# A nanobody against a bacterial SDR family oxidoreductase

Target, a bacterial SDR family oxidoreductase: MKKHGKGRIINITSIAAKNGGGVGSIAYAASKGGVSTLTKGLAKDLIEYNILVNAIAPGVISTPFHDKYSTLEQRAKMVEQIPMGREGTPEETVGSILFLASKHANYITGEIIEVNGGQLMS

Starting nanobody: QVQLQESGGGLVQAGGSLRLSCAASGRTFSILSMGWFRKAPGKEREFVAAIELILGTTYYADSVKGRFAFSRDNAKNTVYLQMNSLKPEDTAVYYCVASLYIIIGVGLEGLYHYWGQGTQVTVSS

Here is the predicted structure of the unmutated complex.
């Protein structure tokens, strides 16, 4: 009998998990640090079930919810820290998700892909 | 923090159709997958269908593929399950589920964080 189940989990963490977030964002950063740690723990625990567990860590992404909760001044300051000089778009996170969901990522588990325009390089 | 409200269950004759709805409310911005499981008397709970909400990829159990169709209303955090060509074997309580994970694949019951109360579907012969 062969086992061919190939589940995948893709978590969404944040650049804040590594850099601590902006001023006043400690709780958010801590929660995203938790997601990053969870990704690694699940990767170890679920490998016996042929489940791969990875994550993406977006930087500054322009979304309706992000626009709603950030001032233009706050976003301009964030962009100053981005080598590519702009926010990312939601569509620009899709490629990493597609890759992690594909068979081309079959030897990758416990990985967190940074998607941040160069804002943080790890 | 997320509530799931199922609707659309009921009694139908074999060969008939039903459309289940599931509306998510609360902190819905974090939901990344939604789906349906079912529990028939004397059987274990089984996967029916799911969608991961980023790419829109859908997954179906083999027993319902070609008969059931998943769709979503992007504006309302609502998913639908169109159930066609219903058989007595489809009789079960159908549970809407949601996850904070992007889940790729069928089954994977333990990865769904939120569960609705269920809606009864009964298919008479």
């Amino acid at each position: 009998m062969k086992k061919h189940g190939k589940g995948r989990i893709i978590n969404i963490t944040s650049i804040a998990a590594k850099n601590g977030g902006g001023v006043g964002s400690i709780a958010y950063a801590a929660s995203k640090g938790g997601v990053s740690t969870l990704t690694k723990g699940l990767a170890k625990d679920l490998i016996e079930y042929n489940i791969l567990v990875n994550a993406i860590a977006p930087g500054v992404i322009s979304t309706p919810f992000h626009d709603k909760y950030s001032t233009l001044e706050q976003r301009a300051k964030m962009v100053e820290q981005i080598p590519m000089g702009r926010e990312g778009t939601p569509e620009e996170t899709v490629g990493s998700i597609l890759f992690l969901a594909s068979k081309h990522a079959n030897y990758i588990t416990g990985e967190i892909i940074e998607v941040n325009g160069g804002q943080l390089m790890s | 923090q997320v509530q799931l409200q199922e609707s659309g269950g009921g009694l139908v004759q074999a060969g008939g159709s039903l459309r289940l709805s599931c509306a998510a409310s609360g902190r819905t911005f974090s939901i990344l997958s939604m789906g349906w499981f079912r529990k028939a008397p004397g059987k274990e709970r089984e996967f029916v269908a799911a969608i991961e909400l980023i790419l829109g990829t859908t997954y179906y159990a083999d027993s319902v593929k070609g008969r059931f169709a998943f769709s979503r209303d992007n504006a309302k955090n609502t998913v639908y399950l169109q159930m066609n060509s219903l058989k007595p074997e489809d009789t079960a309580v159908y549970y809407c589920v949601a996850s904070l994970y992007i889940i790729i694949g069928v089954g994977l019951e333990g990865l769904y964080h939120y569960w609705g109360q269920g809606t009864q579907v009964t298919v008479s012969s």

The site is largely hydrophobic. A target strand runs from Gly7 to Ile12, with Leu38, Leu42, Leu46 and Ile51 forming one neighboring patch and the helical Val94, Ile97, Leu98 and Ala101 another. The binder's CDR3 pairs with the strand through backbone hydrogen bonds, Ile102 to target Ile10 and Ile104 to target Arg8. CDR2 Leu55 rests on the Ile97 helix, and CDR1 Leu32 on target Ile12.

All structures here are computed models, and every binding outcome is predicted from them rather than measured. Numbering is sequential along each chain and follows no antibody scheme.

## CDR3 positions 110 and 111

Once G110R is made, the binder is predicted to grip the target far more tightly than the starting sequence does. Gly110 has no lasting contact, and Arg110 only grazes target Asp45 and Leu46. The pose shifts: binder Val106 replaces Leu108 on target Ile51, while Ile102 and Ile104 stop packing against target Ile12 and Arg8, respectively. With so little direct contact, the gain may come from a change in loop shape or flexibility on losing glycine. This variant becomes the parent sequence.

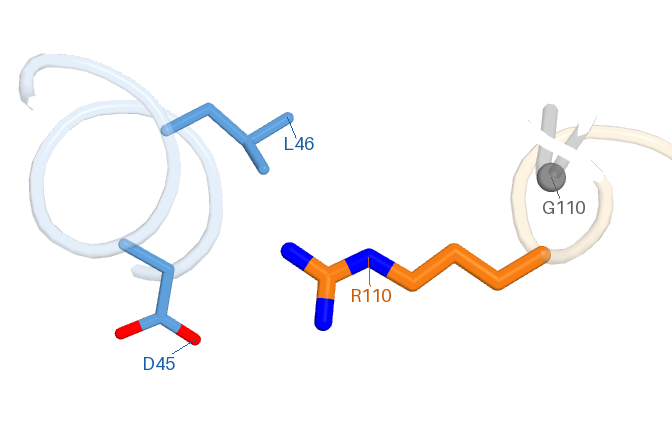
G110R beside target Asp45 and Leu46, with the old side chain gray, the new one orange and target residues blue. These views use one predicted model apiece and draw its polar contacts as dashes; the text follows the consensus of the predictions, so the two can differ.

For the L111G variant, the modeled interface binds far worse. Binder Leu111 lies against target Ile9, and glycine has no side chain to cover it. The packing changes that came with G110R also reverse, so the leucine probably both buries Ile9 and positions the loop. Leu111 stays.

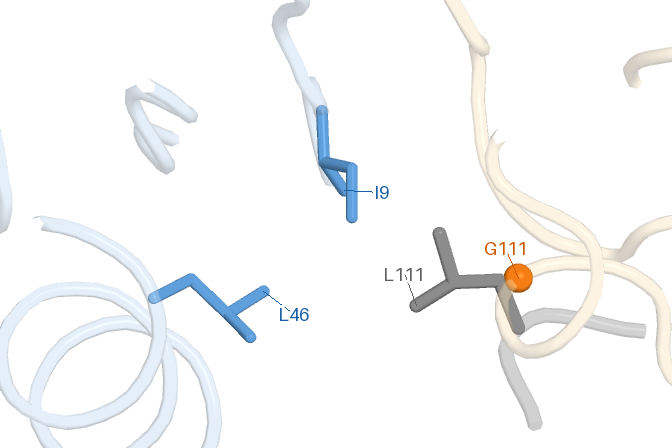
L111G with target Ile9 and Leu46.

## CDR2 and the strand-pairing stretch of CDR3

On this prediction, L55I + T57R leaves binding about the same. Binder Ile55 keeps the leucine's contact with target Leu98 but loses Ile97. Arg57 brushes target Leu98 and Ala101, where Thr57 has no steady partner, and binder Ile102 regains target Ile12. Small gains and losses may cancel. Neither swap is kept.

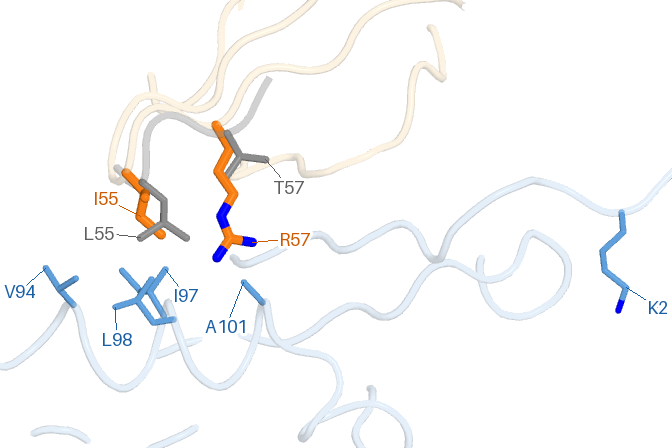
L55I + T57R near target Val94, Ile97, Leu98 and Ala101.

Modeling suggests that, with I102V + I104L, the binder loses affinity. Both backbone hydrogen bonds survive. The shorter Val102 still meets target Ile10 but no longer reaches Ile97, while Leu104 keeps target Ala101 and adds packing against Arg8. The lost Ile97 contact is a plausible cause, though the two swaps are not separated. Both isoleucines stay.

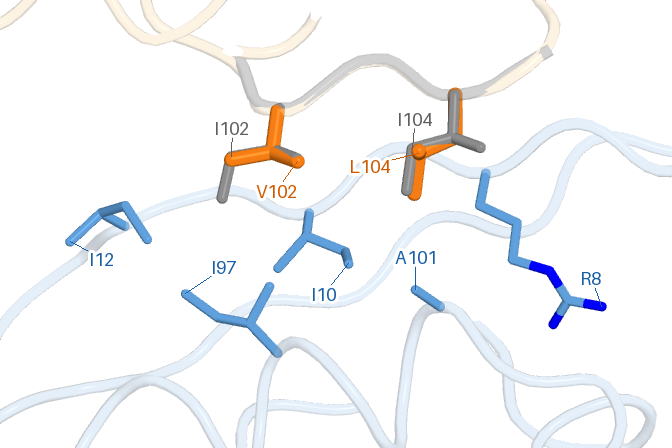
I102V + I104L with target Arg8, Ile10, Ile12, Ile97 and Ala101.

The Y101L variant is predicted to engage the target less strongly than the parent sequence does. Binder Tyr101 spans target Ile9, Asn11, Leu38 and Leu42, whereas leucine holds only Ile9. It seems too short to bridge strand and helix, and a new contact between binder Ile54 and target Ile97 does not compensate. The swap is dropped.

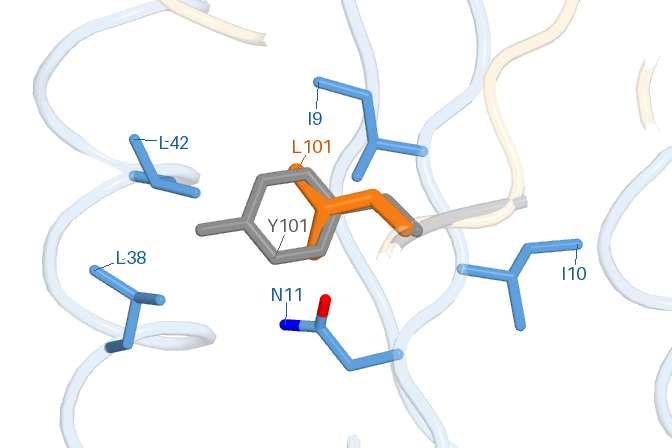
Y101L with target Ile9, Asn11, Leu38 and Leu42.

Once L53W is made, the binder is expected to hold the target about as tightly as the parent sequence does. Neither side chain at this CDR2 position makes a stable target contact, which may be why the extra bulk matters little. Binder Ile54 picks up target Ile97 without evident benefit. Leu53 stays.

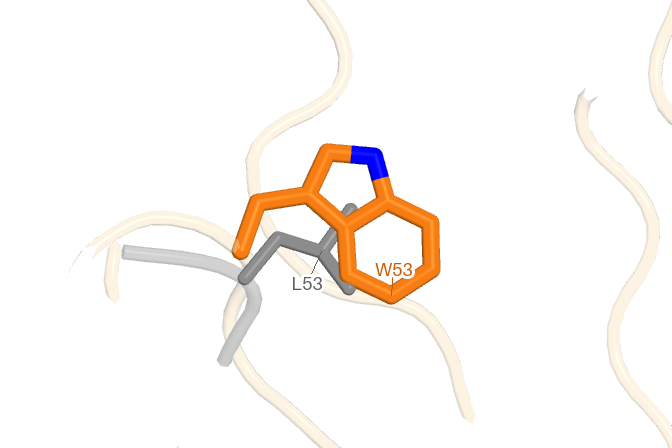
L53W, with no target residue close enough to draw.

For the I102W variant, predicted binding is far worse. Binder Ile102 hydrogen-bonds to the backbone of target Ile10 and fits its side chain against Ile10 and Ile97. With tryptophan, the model settles on no reliable placement, so there are no new contacts to read. The large ring probably cannot fit between strand and helix. The swap is discarded.

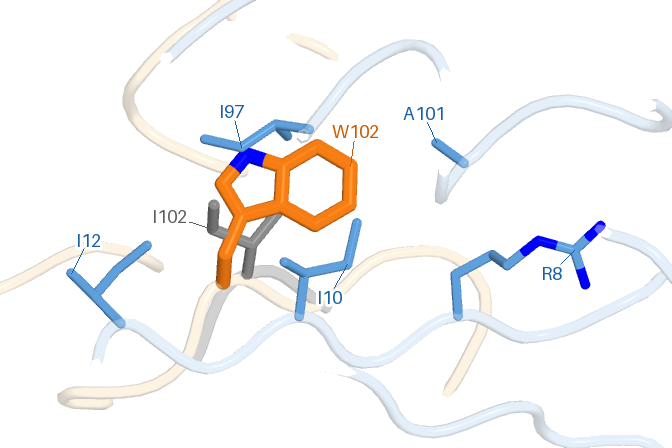
I102W with target Arg8, Ile10, Ile12, Ile97 and Ala101.

On this prediction, I103Y makes binding weaker. Binder Ile103 only skims target Arg8, while Tyr103 settles on Ile9. Binder Tyr101 and Leu111 both lose Ile9, and Tyr101 also loses target Leu42. The ring appears to displace useful neighbors, outweighing new packing by Ile104 on target Arg8 and by Leu108 on target Tyr49 and Ile51. Ile103 stays.

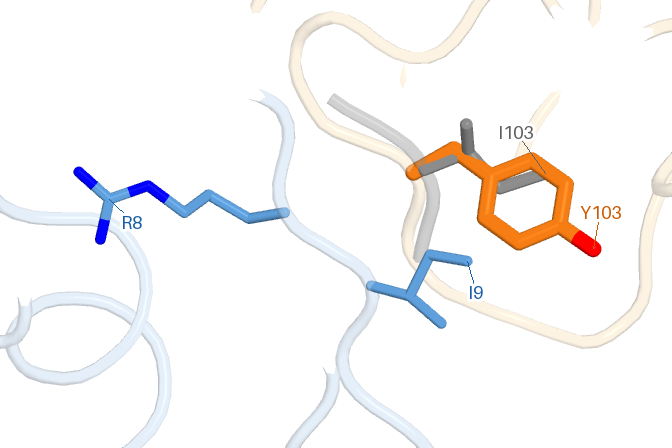
I103Y with target Arg8 and Ile9.

## The flanks of the strand pairing and the CDR2 tip

Modeling suggests that, with G105E + R110V, the binder gains affinity. Gly105 lightly touches target Gly7, and Glu105 extends that touch to Lys6. Val110 gives up the arginine's faint contacts with target Asp45 and Leu46. These contacts explain little: glutamate might favor the nearby lysine's charge, or the branched valine might steady the loop. Both swaps enter the parent sequence.

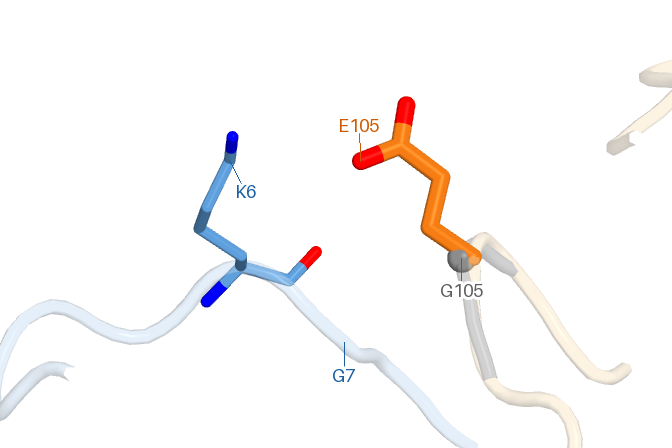
G105E with target Lys6 and Gly7.

The L55F variant engages the target less strongly in the model than the parent sequence does. Binder Leu55 covers target Ile97 and Leu98, and phenylalanine adds Val94. The wider contact does not explain the loss, though a rigid ring may fit this helix less comfortably. Leu55 stays.

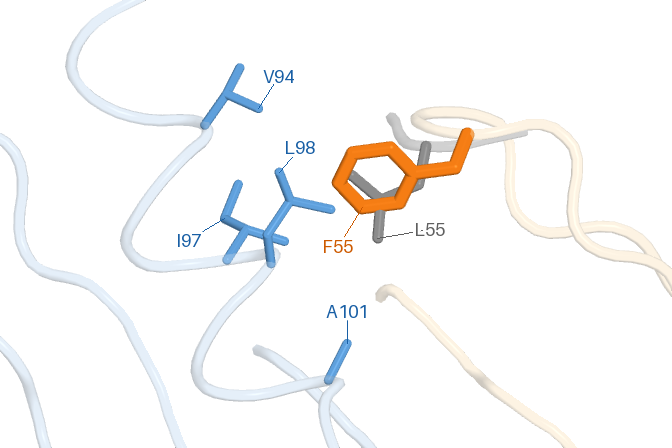
L55F with target Val94, Ile97, Leu98 and Ala101.

Once Y101M is made, the binder is predicted to grip more tightly than the parent sequence does. Met101 keeps target Ile9 and Leu42 while giving up the tyrosine's contacts with Asn11 and Leu38. A flexible, unbranched chain may reach Leu42, which leucine misses, and fit more easily than a ring. Met101 is carried forward.

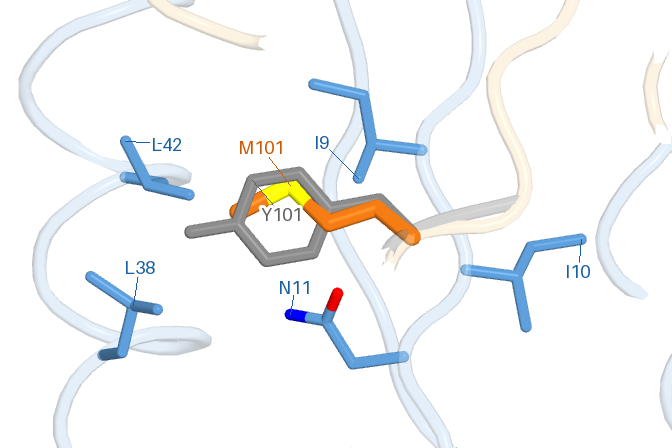
Y101M with target Ile9, Asn11, Leu38 and Leu42.

For the E105G variant, the modeled interface binds about the same. Glutamate and glycine both sit at the fringe of target Lys6 and Gly7. The charge thus appears dispensable, which points to R110V as the likelier source of the earlier paired gain, although Met101 is now present too. The parent sequence keeps Glu105.

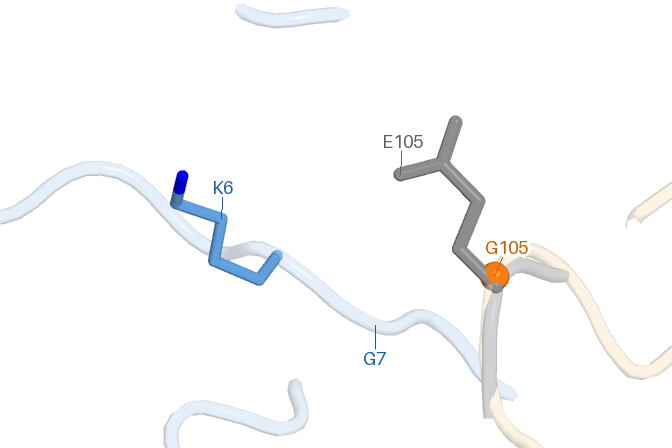
E105G with target Lys6 and Gly7.

On this prediction, L55F + L108K weakens binding. Phe55 again adds target Val94. Binder Leu108 only brushes target Leu46 and Ile51, whereas lysine lies against Tyr49 and Ile51. L55F is unfavorable alone and may account for the loss. Lys108 does not rescue it, and its own effect is unresolved. Neither swap is kept.

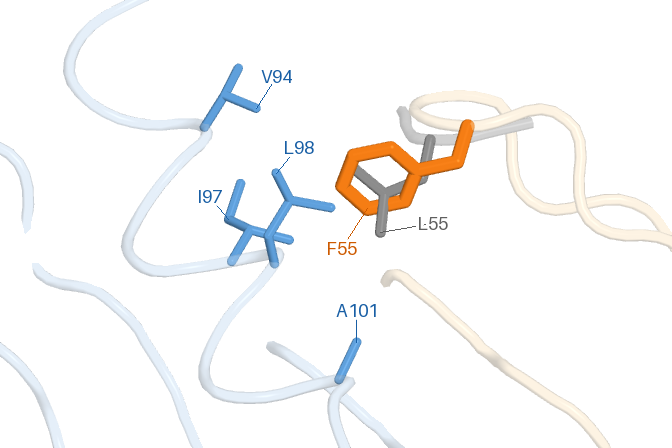
L55F near target Val94, Ile97, Leu98 and Ala101.

Modeling suggests that, with I54Y + V106E, the binder loses a great deal of affinity. Ile54 scarcely meets target Ile97, while Tyr54 rests on Val94 and Ile97 and hydrogen-bonds to Thr93. Glu106 keeps the valine's contact with target Ile51 but loses Gly7, and binder Met101 gains target Asn11. A charge pressed against nonpolar Ile51 is a plausible cost, though the tyrosine could also contribute. Both swaps are dropped.

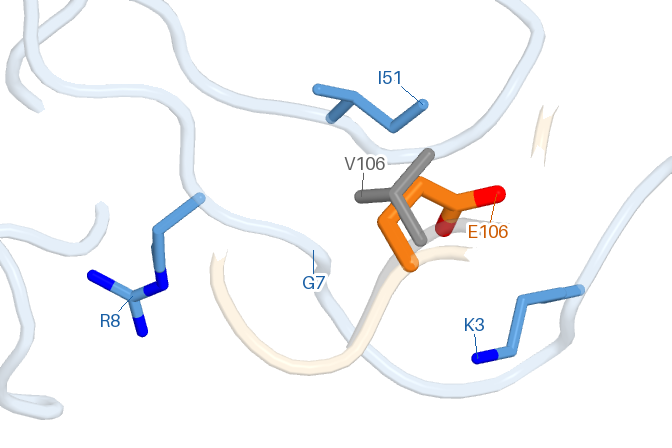
V106E with target Lys3, Gly7, Arg8 and Ile51.

The L55Y variant is computed to engage the target less strongly than the parent sequence does. Like phenylalanine, Tyr55 adds target Val94 to Ile97 and Leu98, and binder Met101 gains target Leu38. Both rings fare worse despite broader contact, suggesting that shape matters more than size here. Leu55 stays.

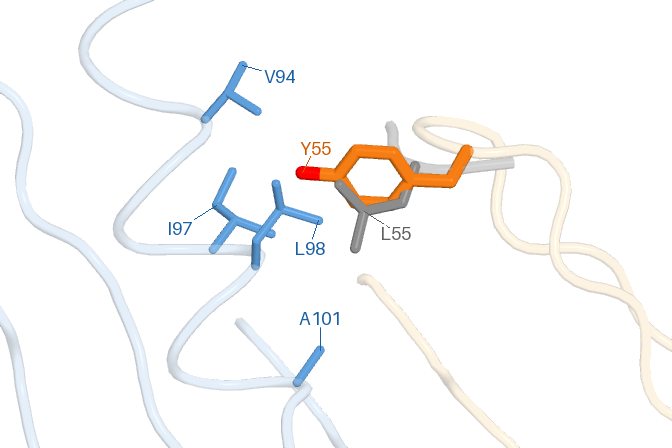
L55Y with target Val94, Ile97, Leu98 and Ala101.

## The whole interface

The best design carries Y101M + G105E + G110V relative to the start. Its interface is modeled with confidence, and it is predicted to bind far better than the starting nanobody.

Final sequence: QVQLQESGGGLVQAGGSLRLSCAASGRTFSILSMGWFRKAPGKEREFVAAIELILGTTYYADSVKGRFAFSRDNAKNTVYLQMNSLKPEDTAVYYCVASLMIIIEVGLEVLYHYWGQGTQVTVSS

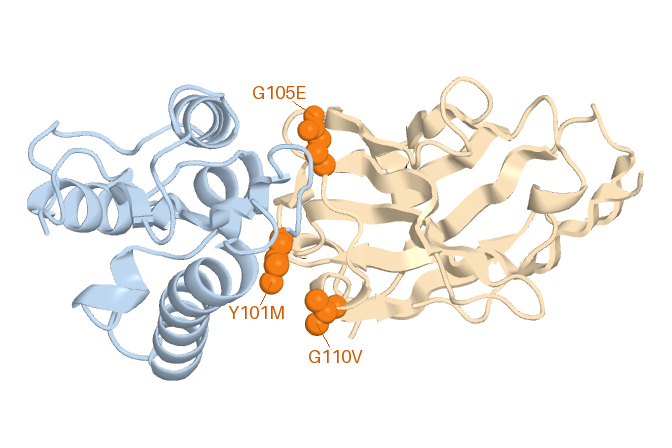
The final complex, with the target pale blue, the binder pale orange and side chains that differ from the start as orange spheres.

The predictions favor a CDR3 that pairs its backbone with target Arg8 and Ile10, through Ile104 and Ile102, and surrounds that pairing with medium-sized nonpolar side chains. Isoleucine at 102 reaches target Ile97, methionine at 101 bridges Ile9 and Leu42, and leucine at 111 covers Ile9. Binder Val106 sits on target Gly7 and Ile51, Leu55 on Ile97 and Leu98, and the unvaried Leu32 on Ile12. Position 110 does better with a side chain than with glycine, probably through loop shape, while 53 and 105 tolerate the swaps tried.

The predictions disfavor aromatic rings at binder positions 55, 102 and 103, leucine at 101 and glycine at 111. Shortening 102 and placing a charge at 106 also look unfavorable, though each is seen only alongside another swap.